# Fitting a nanobody to the helices of a DUF1904 protein

How can a binder cover exposed hydrocarbon when charged and polar groups lie all around it? That is the problem on this DUF1904 domain-containing protein from Entomoplasmatales, whose helices present leucines among acidic, basic and amide side chains. Burying leucine is favourable, but polar groups stripped of water generally need new partners.

Target sequence: MPIIKFSGVTQQRVEEYAKKIDEIAELIVAKSENIMFIYEGSKIYPIKDGQSSIYISVEWMSRVDKEQLLTNHLVNFFKNDSDKVGVFFTDMNNKWYMNGNKIG

Starting nanobody: EVQLVESGGGLVQPGGSLRLSCAASGFTFHIYPMSWVRQAPGKGLEWVSYINAFVDETNYADSVKGRFTISRDNSKNTLYLQMNSLRAEDTASYYCARASGTEYRFDVWGQGTLVTVSS

Structure prediction before any mutation:
């Protein structure tokens, strides 16, 4: 159940990225219906030379061999929004529940 | 089904040229980095060249730098290797491989195409 959270970008850019859900799902070996994209609407400091960082947090049942592939896909899309695109991965470690049921 | 199918191998004289093709099917070609890997008769696998999916970036083994050129056509789902100034030591089976995130890990392989460089 990949959860991908976006900070420091516009809602429009997140919506555009989310349209690529089928190729993202293929890349990381997931079902498209199991991927969540979250726009966080936050500001990231510091701002240097008129530019702030982009922070992307990925919470998933870890796929260590797919981290670099997903990172490259994210950075390639957001490189025109900032020259500082950070991606951080967190393992859900079987602690993900949906509608009261444990699903991963 | 996920497939890579190489073609374009054959017999060529030293100093000659060949162009290898690798047709991809069953997956979204343009999102994956790709490599060529070769195996000389009786030898282990040797990585030859790498091309990134999104960044305009290519890398080559020192043994082929300046002679070989990797390229891709995402509209045709095809990877290429242009091999120029061929030498006897380039004789090998050449494999197309789909990278899994690092430039030396591959999760899908073709069957290979044989290149023989002989006078």
């Amino acid at each position: 159940m990949p959860i991908i959270k976006f900070s420091g970008v516009t809602q429009q850019r997140v919506e555009e990225y989310a349209k690529k859900i089928d190729e993202i799902a293929e890349l990381i070996v997931a079902k498209s219906e199991n991927i969540m994209f979250i726009y966080e609407g936050s500001k990231i400091y510091p701002i240097k030379d008129g530019q702030s960082s982009i922070y992307i947090s990925v919470e998933w049942m870890s796929r260590v061999d797919k981290e670099q592939l997903l990172t490259n896909h994210l950075v390639n899309f957001f490189k025109n929004d900032s020259d500082k695109v950070g991606v951080f991965f967190t393992d859900m470690n079987n602690k993900w529940y949906m509608n009261g049921n444990k699903i991963g | 089904e996920v497939q890579l199918v190489e073609s374009g191998g054959g017999l060529v004289q030293p100093g000659g040229s060949l162009r290898l093709s690798c047709a991809a099917s069953g997956f979204t070609f343009h999102i994956y980095p790709m490599s060529w890997v070769r195996q000389a008769p009786g030898k282990g696998l040797e990585w030859v060249s790498y091309i990134n999916a999104f960044v305009d970036e290519t890398n080559y083994a020192d043994s082929v730098k300046g002679r070989f050129t990797i390229s891709r056509d995402n509209s045709k789902n095809t990877l290429y290797l242009q091999m120029n100034s061929l030498r006897a030591e380039d004789t090998a089976s050449y494999y197309c491989a789909r990278a899994s995130g690092t430039e030396y890990r591959f999760d899908v392989w073709g069957q290979g195409t044989l290149v023989t460089v002989s006078s």

Numbering is sequential along each chain, with no antibody scheme applied. All structures and mutation effects here are computed rather than measured.

In the starting model, the nanobody's first binding loop, CDR1, hydrogen-bonds to the target's Glu26 through Thr28. In the same loop, Ile31 rests against the target's Glu23 and Leu27, and Pro33 against its Leu69. Phe54, in CDR2, covers the target's Asn72, His73 and Asn76. Each mutant is made from the best design so far and compared with it.

## Mutant 1

Is predicted binding preserved in the Ser100His, Gly101Trp mutant?

No, it is predicted to fall sharply. In CDR3, Ser100 grazes the target's Asp65, Lys66 and Leu69, and Gly101 its Gln68 and Leu69. With rings at both positions, no reliable complex emerges. The loop may lie too close to the target for that bulk, so the starting design stays.

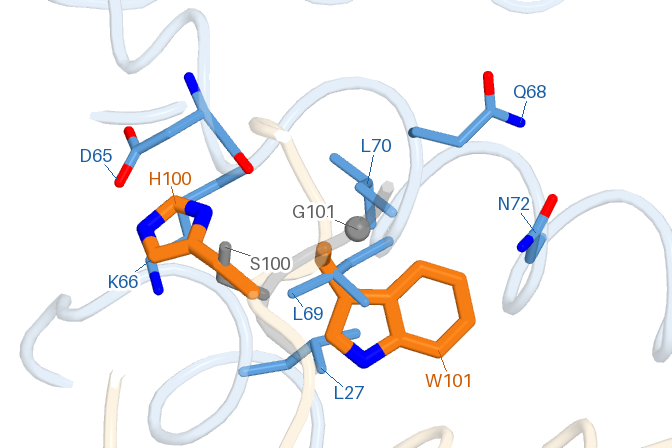
Ser100His and Gly101Trp, laid onto the earlier pose near the target's Asp65, Lys66 and Leu69, with old side chains gray, new ones orange and target residues blue. The close-ups each come from a single predicted structure, whose polar contacts are dashed; some don't hold up in repeat predictions, and the text doesn't count them.

## Mutant 2

How would you characterise the binding outcome of Phe54Tyr?

Predicted binding improves. Like phenylalanine, tyrosine at this CDR2 position lies against the target's Asn72, His73 and Asn76. Its hydroxyl plausibly suits these polar neighbours, although no new hydrogen bond appears. This becomes the best design so far.

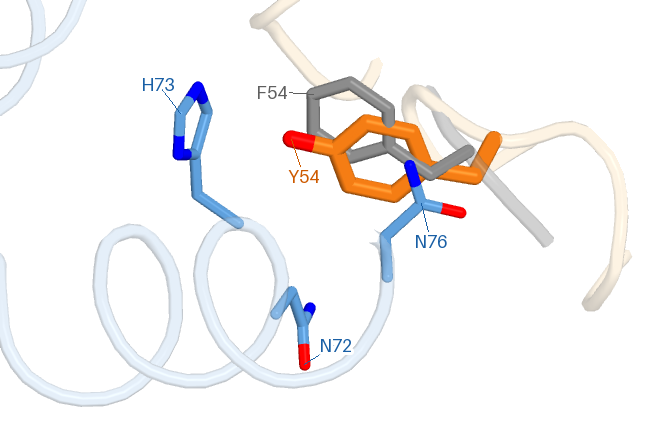
Phe54Tyr beside the target's Asn72, His73 and Asn76.

## Mutant 3

Does Ile31Tyr with Gly101Tyr confer improved recognition of the target?

No, predicted recognition worsens greatly. Before mutation, Ile31 fits against the target's Glu23 and Leu27, while Gly101 skims its Asp65 and Leu69. Afterwards the nanobody has no dependable placement. Either tyrosine could crowd the interface, and neither is kept.

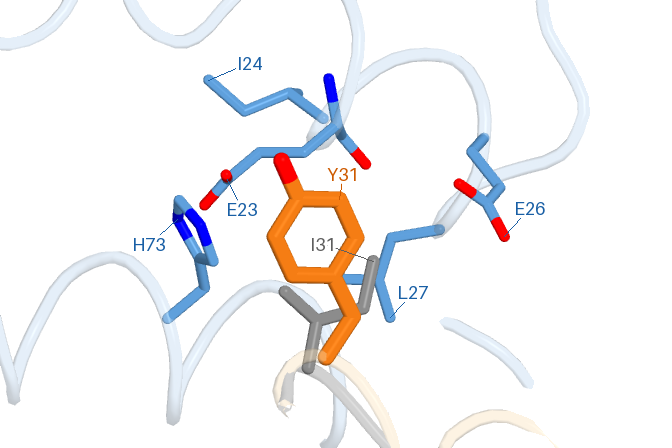
Ile31Tyr, laid onto the earlier pose near the target's Glu23, Leu27 and His73.

## Mutant 4

Is predicted binding preserved with Ser100Gly and Arg105Glu?

Yes, the prediction is essentially unchanged. Glycine keeps the backbone hydrogen bond that Ser100 now makes to the target's Lys66, so the serine side chain seems dispensable. Also in CDR3, Glu105 brushes the target's Asp65, where arginine has no steady partner. The nanobody's Tyr32 shifts its packing from the target's Glu26 to Leu27. The pair is not adopted.

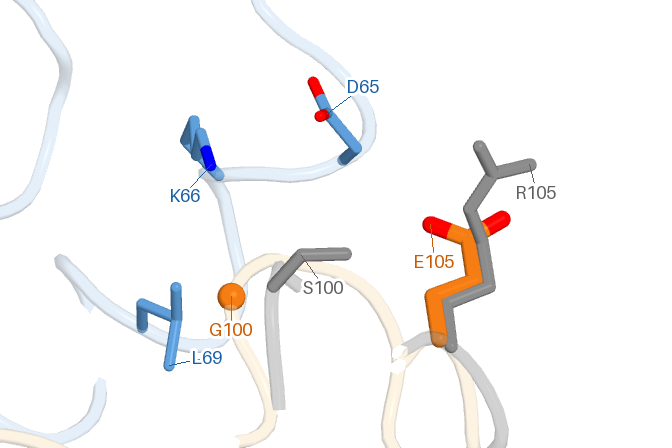
Ser100Gly and Arg105Glu near the target's Asp65, Lys66 and Leu69.

## Mutant 5

What is the binding outcome of His30Phe with Tyr32Leu?

Predicted binding is severely impaired. In CDR1, His30 only grazes the target's Glu23, but Tyr32 both leans on and hydrogen-bonds to its Glu26. Leucine offers neither a ring nor a hydroxyl, which may explain the uncertain pose, though Phe30 could contribute. Both mutations are dropped.

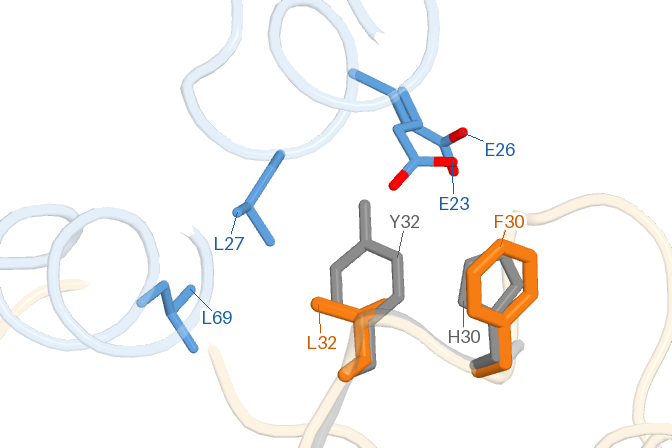
Tyr32Leu and His30Phe, laid onto the earlier pose near the target's Glu23, Glu26 and Leu27.

## Mutant 6

Does Tyr32Phe with Ser100Gly improve recognition?

Yes, predicted recognition improves. Phe32 gives up the hydrogen bond to the target's Glu26 but lies against both Glu26 and Leu27. Gly100 retains the backbone bond to the target's Lys66, and the nanobody's Ile31 now reaches the target's His73. Better nonpolar packing is a plausible cause, though neither mutation is tested alone. Both enter the best design so far.

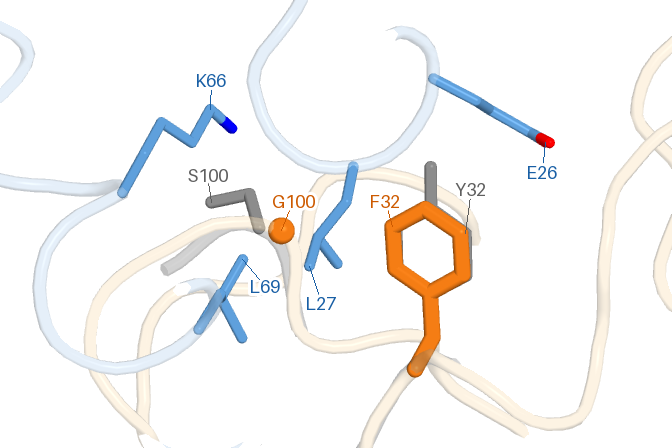
Tyr32Phe and Ser100Gly with the target's Glu26, Leu27, Lys66 and Leu69.

## Mutant 7

Is predicted binding preserved with Phe32Tyr, Tyr54Phe and Gly100Ile?

No, it is predicted to drop steeply, and no convincing pose remains. Two mutations restore earlier rings, beside the target's Glu26 and Leu27 and over its Asn72, His73 and Asn76. The starting design accommodates both, so suspicion falls on Ile100, whose branched side chain may disturb the backbone bond to the target's Lys66. None is kept.

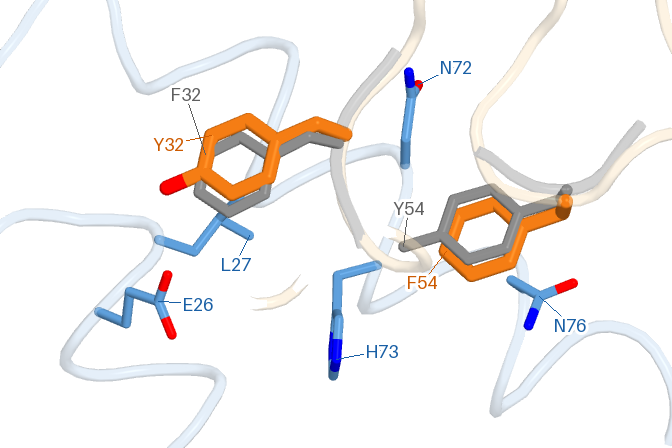
Tyr54Phe and Phe32Tyr with the target's Glu26, Leu27, Asn72, His73 and Asn76.

## Mutant 8

How would you characterise binding after Phe27Leu and His30Gln?

It is predicted to be badly impaired. The nanobody's Phe27 and His30 only brush the target's Glu26 and Glu23, respectively, yet the mutant cannot be placed reliably. Such light contacts do not explain the loss; perhaps these residues support the shape of CDR1. Both stay as they are.

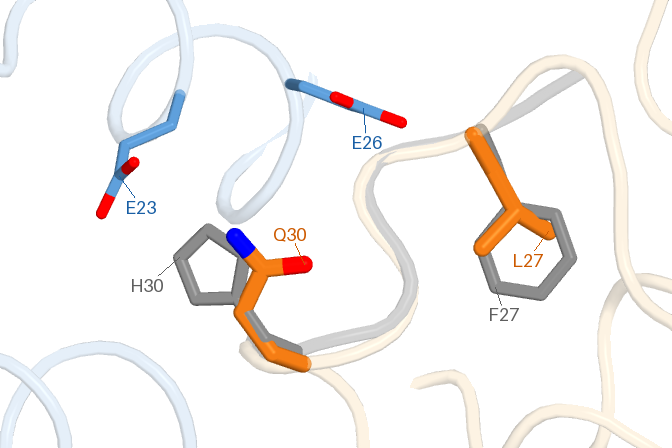
Phe27Leu and His30Gln near the target's Glu23 and Glu26.

## Mutant 9

Do Ala99Ile and Tyr104Phe confer improved recognition?

Yes, recognition is predicted to improve. In CDR3, Ile99 just reaches the target's Leu69, whereas alanine makes no lasting contact. Neither ring at 104 engages the target steadily. One faint nonpolar contact explains little, so loop shape may also matter. Both mutations are carried forward.

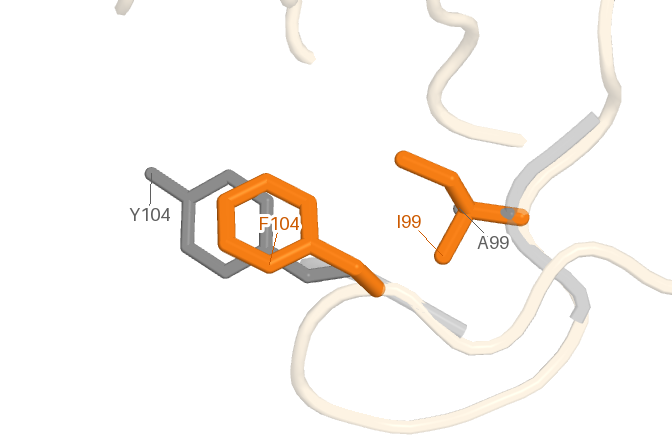
Ala99Ile and Tyr104Phe, with no target residue close enough to be drawn.

## Mutant 10

Is predicted binding preserved in the Ile31Ala, Ile99Trp mutant?

No, it is much reduced in the prediction, which finds no trustworthy arrangement. Alanine removes most of the side chain that spans the target's Glu23, Leu27 and His73. Tryptophan adds considerable bulk where Ile99 skims the target's Leu69. A gap, crowding or both could be responsible, and the isoleucines stay.

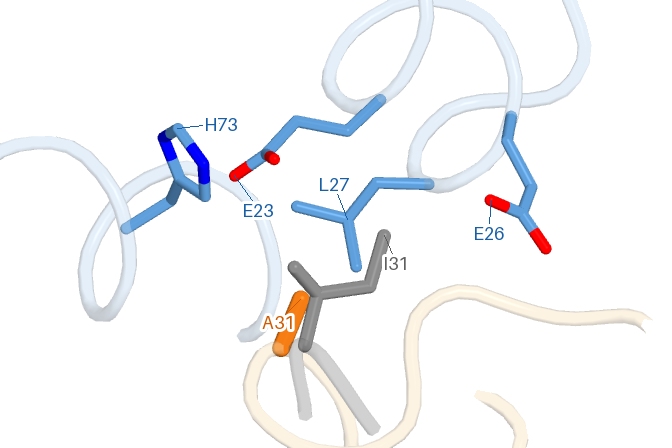
Ile31Ala near the target's Glu23, Glu26, Leu27 and His73.

## Mutant 11

What is the binding outcome of Asn52Asp, Val55Asn and Arg105Glu together?

Predicted binding improves. In CDR2, Asp52 loses asparagine's light contact with the target's Asn72, and position 55 has no steady partner before or after. Glu105 sits near the target's Asp65, a pairing of like charges that would ordinarily repel. These contacts do not account for the gain. All three mutations join the best design so far.

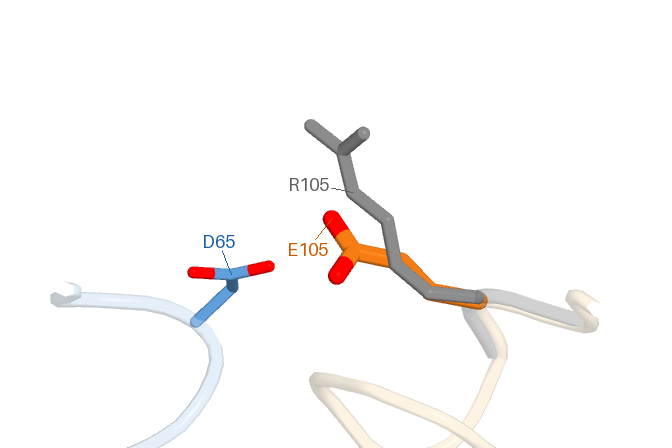
Arg105Glu beside the target's Asp65.

## Mutant 12

Does His30Asn with Gly100Glu improve recognition?

No, predicted recognition is far worse, with no settled pose. His30 lies lightly against the target's Glu23, and Gly100 bonds through its backbone to the target's Lys66. Glutamate might seem a partner for that lysine, but it also brings bulk and negative charge near the target's Asp65. Asn30 may share the blame, and neither is retained.

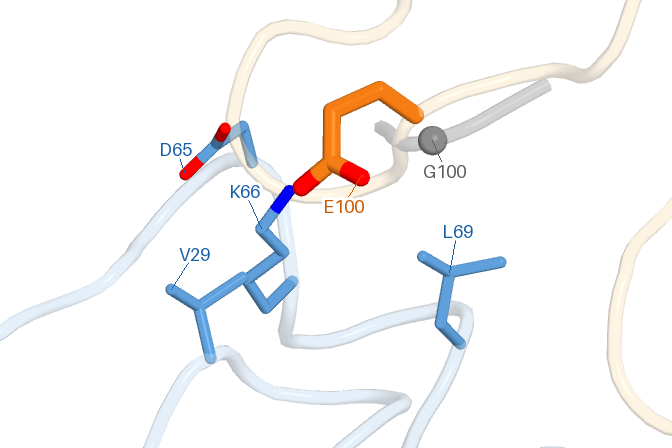
Gly100Glu, laid onto the earlier pose near the target's Asp65, Lys66 and Leu69.

## Mutant 13

Is predicted binding preserved with Phe32Tyr and Gly100Ile?

No, it again falls heavily in the prediction. Neither the ring's packing on the target's Glu26 and Leu27 nor the backbone bond to its Lys66 can be confidently recovered. Unlike mutant 7, this one keeps Tyr54, so the loss does not require changing that residue. Ile100 remains the likelier cause, and the pair is discarded.

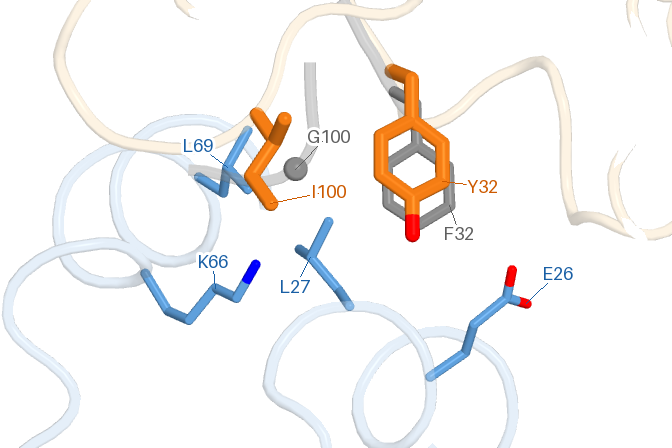
Gly100Ile and Phe32Tyr with the target's Glu26, Leu27, Lys66 and Leu69.

## Mutant 14

How would you characterise binding after Ile31Met, Phe32Leu and Pro33Ala?

Predicted binding is greatly weakened, and the pose becomes uncertain. The original CDR1 residues together cover the target's Glu23, Glu26, Leu27, Leu69 and His73. Their replacements are nonpolar too, but lack isoleucine's branch, phenylalanine's flat face and proline's rigidity. Shape therefore seems to matter as well as hydrophobicity. None is adopted.

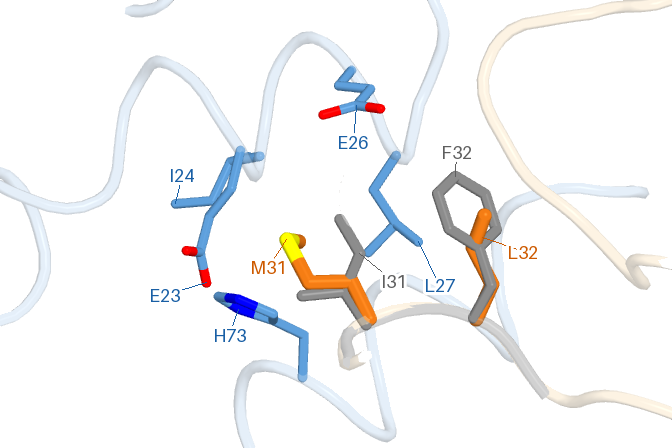
Ile31Met and Phe32Leu, laid onto the earlier pose near the target's Glu23, Glu26, Leu27 and His73.

## Mutant 15

Do Ile31Asn and Phe32Leu confer improved recognition?

No, predicted recognition deteriorates sharply, even with Pro33 intact. Both original side chains rest on the target's Leu27, and the mutant has no reliable pose. A polar amide and a smaller aliphatic group probably cover that leucine poorly. The best design so far stands.

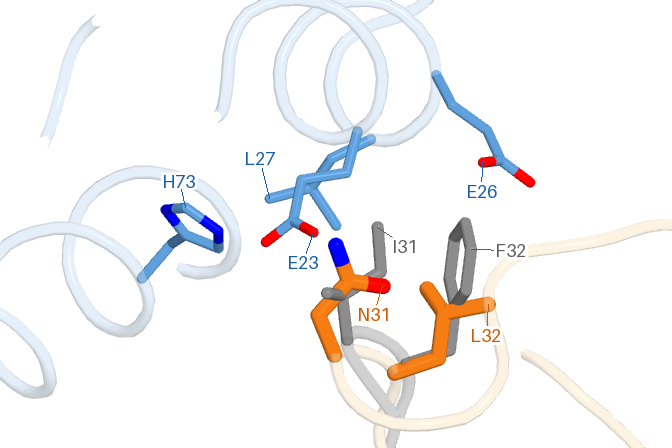
Ile31Asn and Phe32Leu, laid onto the earlier pose near the target's Glu23, Glu26, Leu27 and His73.

## Mutant 16

Is predicted binding preserved with Asp56Asn, Glu103Lys and Glu105Asp?

Yes, it is computed to be about the same. Positions 56 in CDR2 and 103 in CDR3 have no steady target contact in either form, which may be why their charges can change. The shorter Asp105 only grazes the target's Asp65, but any relief from repulsion brings no clear net gain. These mutations are not carried forward.

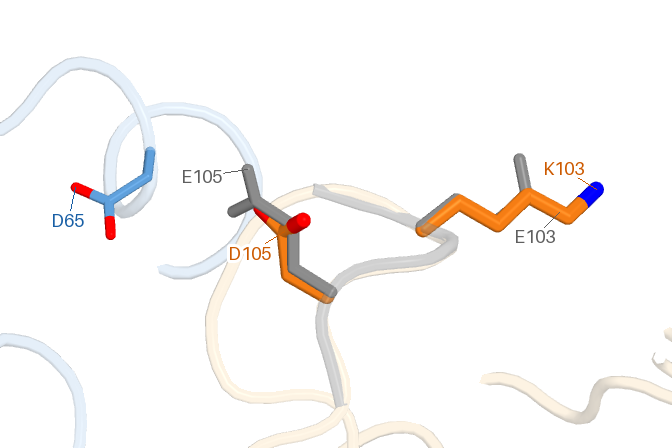
Glu105Asp and Glu103Lys, shown with the target's Asp65.

## Mutant 17

What is the binding outcome of His30Pro, Ile31Leu and Tyr54Leu?

Predicted binding is severely impaired, leaving no credible pose. Proline constrains the CDR1 backbone near the target's Glu23, and Leu31 moves the branch that fits against its Leu27 and His73. Leu54 removes the ring covering the target's Asn72, His73 and Asn76. Any of these could matter, and all are dropped.

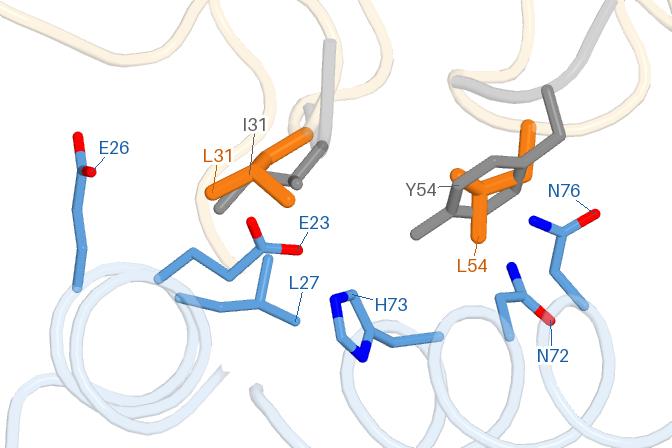
Ile31Leu and Tyr54Leu with the target's Glu23, Leu27, Asn72, His73 and Asn76.

## Mutant 18

Does Thr28Val with Asp56Glu improve recognition?

No, predicted recognition worsens, though the nanobody still docks. Val28 keeps the backbone hydrogen bond to the target's Glu26 and packs against its Glu23 and Glu26, but lacks threonine's hydroxyl and the bond it makes. Position 56 still has no steady contact, so the lost bond is the likelier cause. Neither mutation is kept.

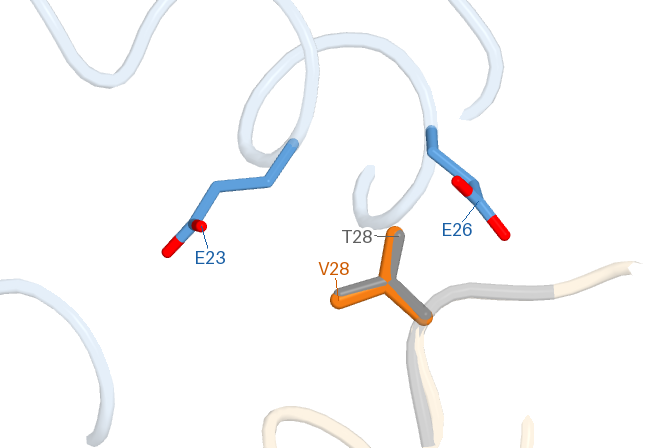
Thr28Val beside the target's Glu23 and Glu26.

## What this target wants from a binder

The best design overall is mutant 11, carrying Tyr32Phe, Asn52Asp, Phe54Tyr, Val55Asn, Ala99Ile, Ser100Gly, Tyr104Phe and Arg105Glu. It is predicted to bind far better than the start, although its modelled interface is only moderately certain.

Final nanobody: EVQLVESGGGLVQPGGSLRLSCAASGFTFHIFPMSWVRQAPGKGLEWVSYIDAYNDETNYADSVKGRFTISRDNSKNTLYLQMNSLRAEDTASYYCARIGGTEFEFDVWGQGTLVTVSS

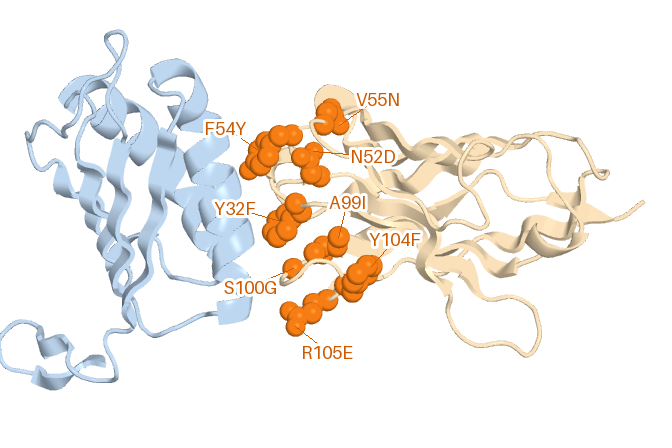
The whole final complex, with the target pale blue, the nanobody pale orange and side chains that differ from the start as orange spheres.

In CDR1, the predictions favour a hydroxyl at 28 for the target's Glu26, isoleucine at 31 and an aromatic ring at 32 over its Leu27, and proline at 33 against its Leu69. In CDR2, they favour tyrosine at 54 across the target's Asn72, His73 and Asn76, the only gain traced to a single mutation. In CDR3, they favour a small residue at 100, whose backbone bonds to the target's Lys66, while Thr102 rests on its Asp65. Charge seems less critical at nanobody positions 56, 103 and 105.

The predictions argue against bulk at 100 or 101, leucine at 32, and replacing His30 or Ile31. Each of those warnings comes from combined mutations, so the safest reading is to keep CDR1's close fit and leave the stretch of CDR3 facing the target's Lys66 and Leu69 small.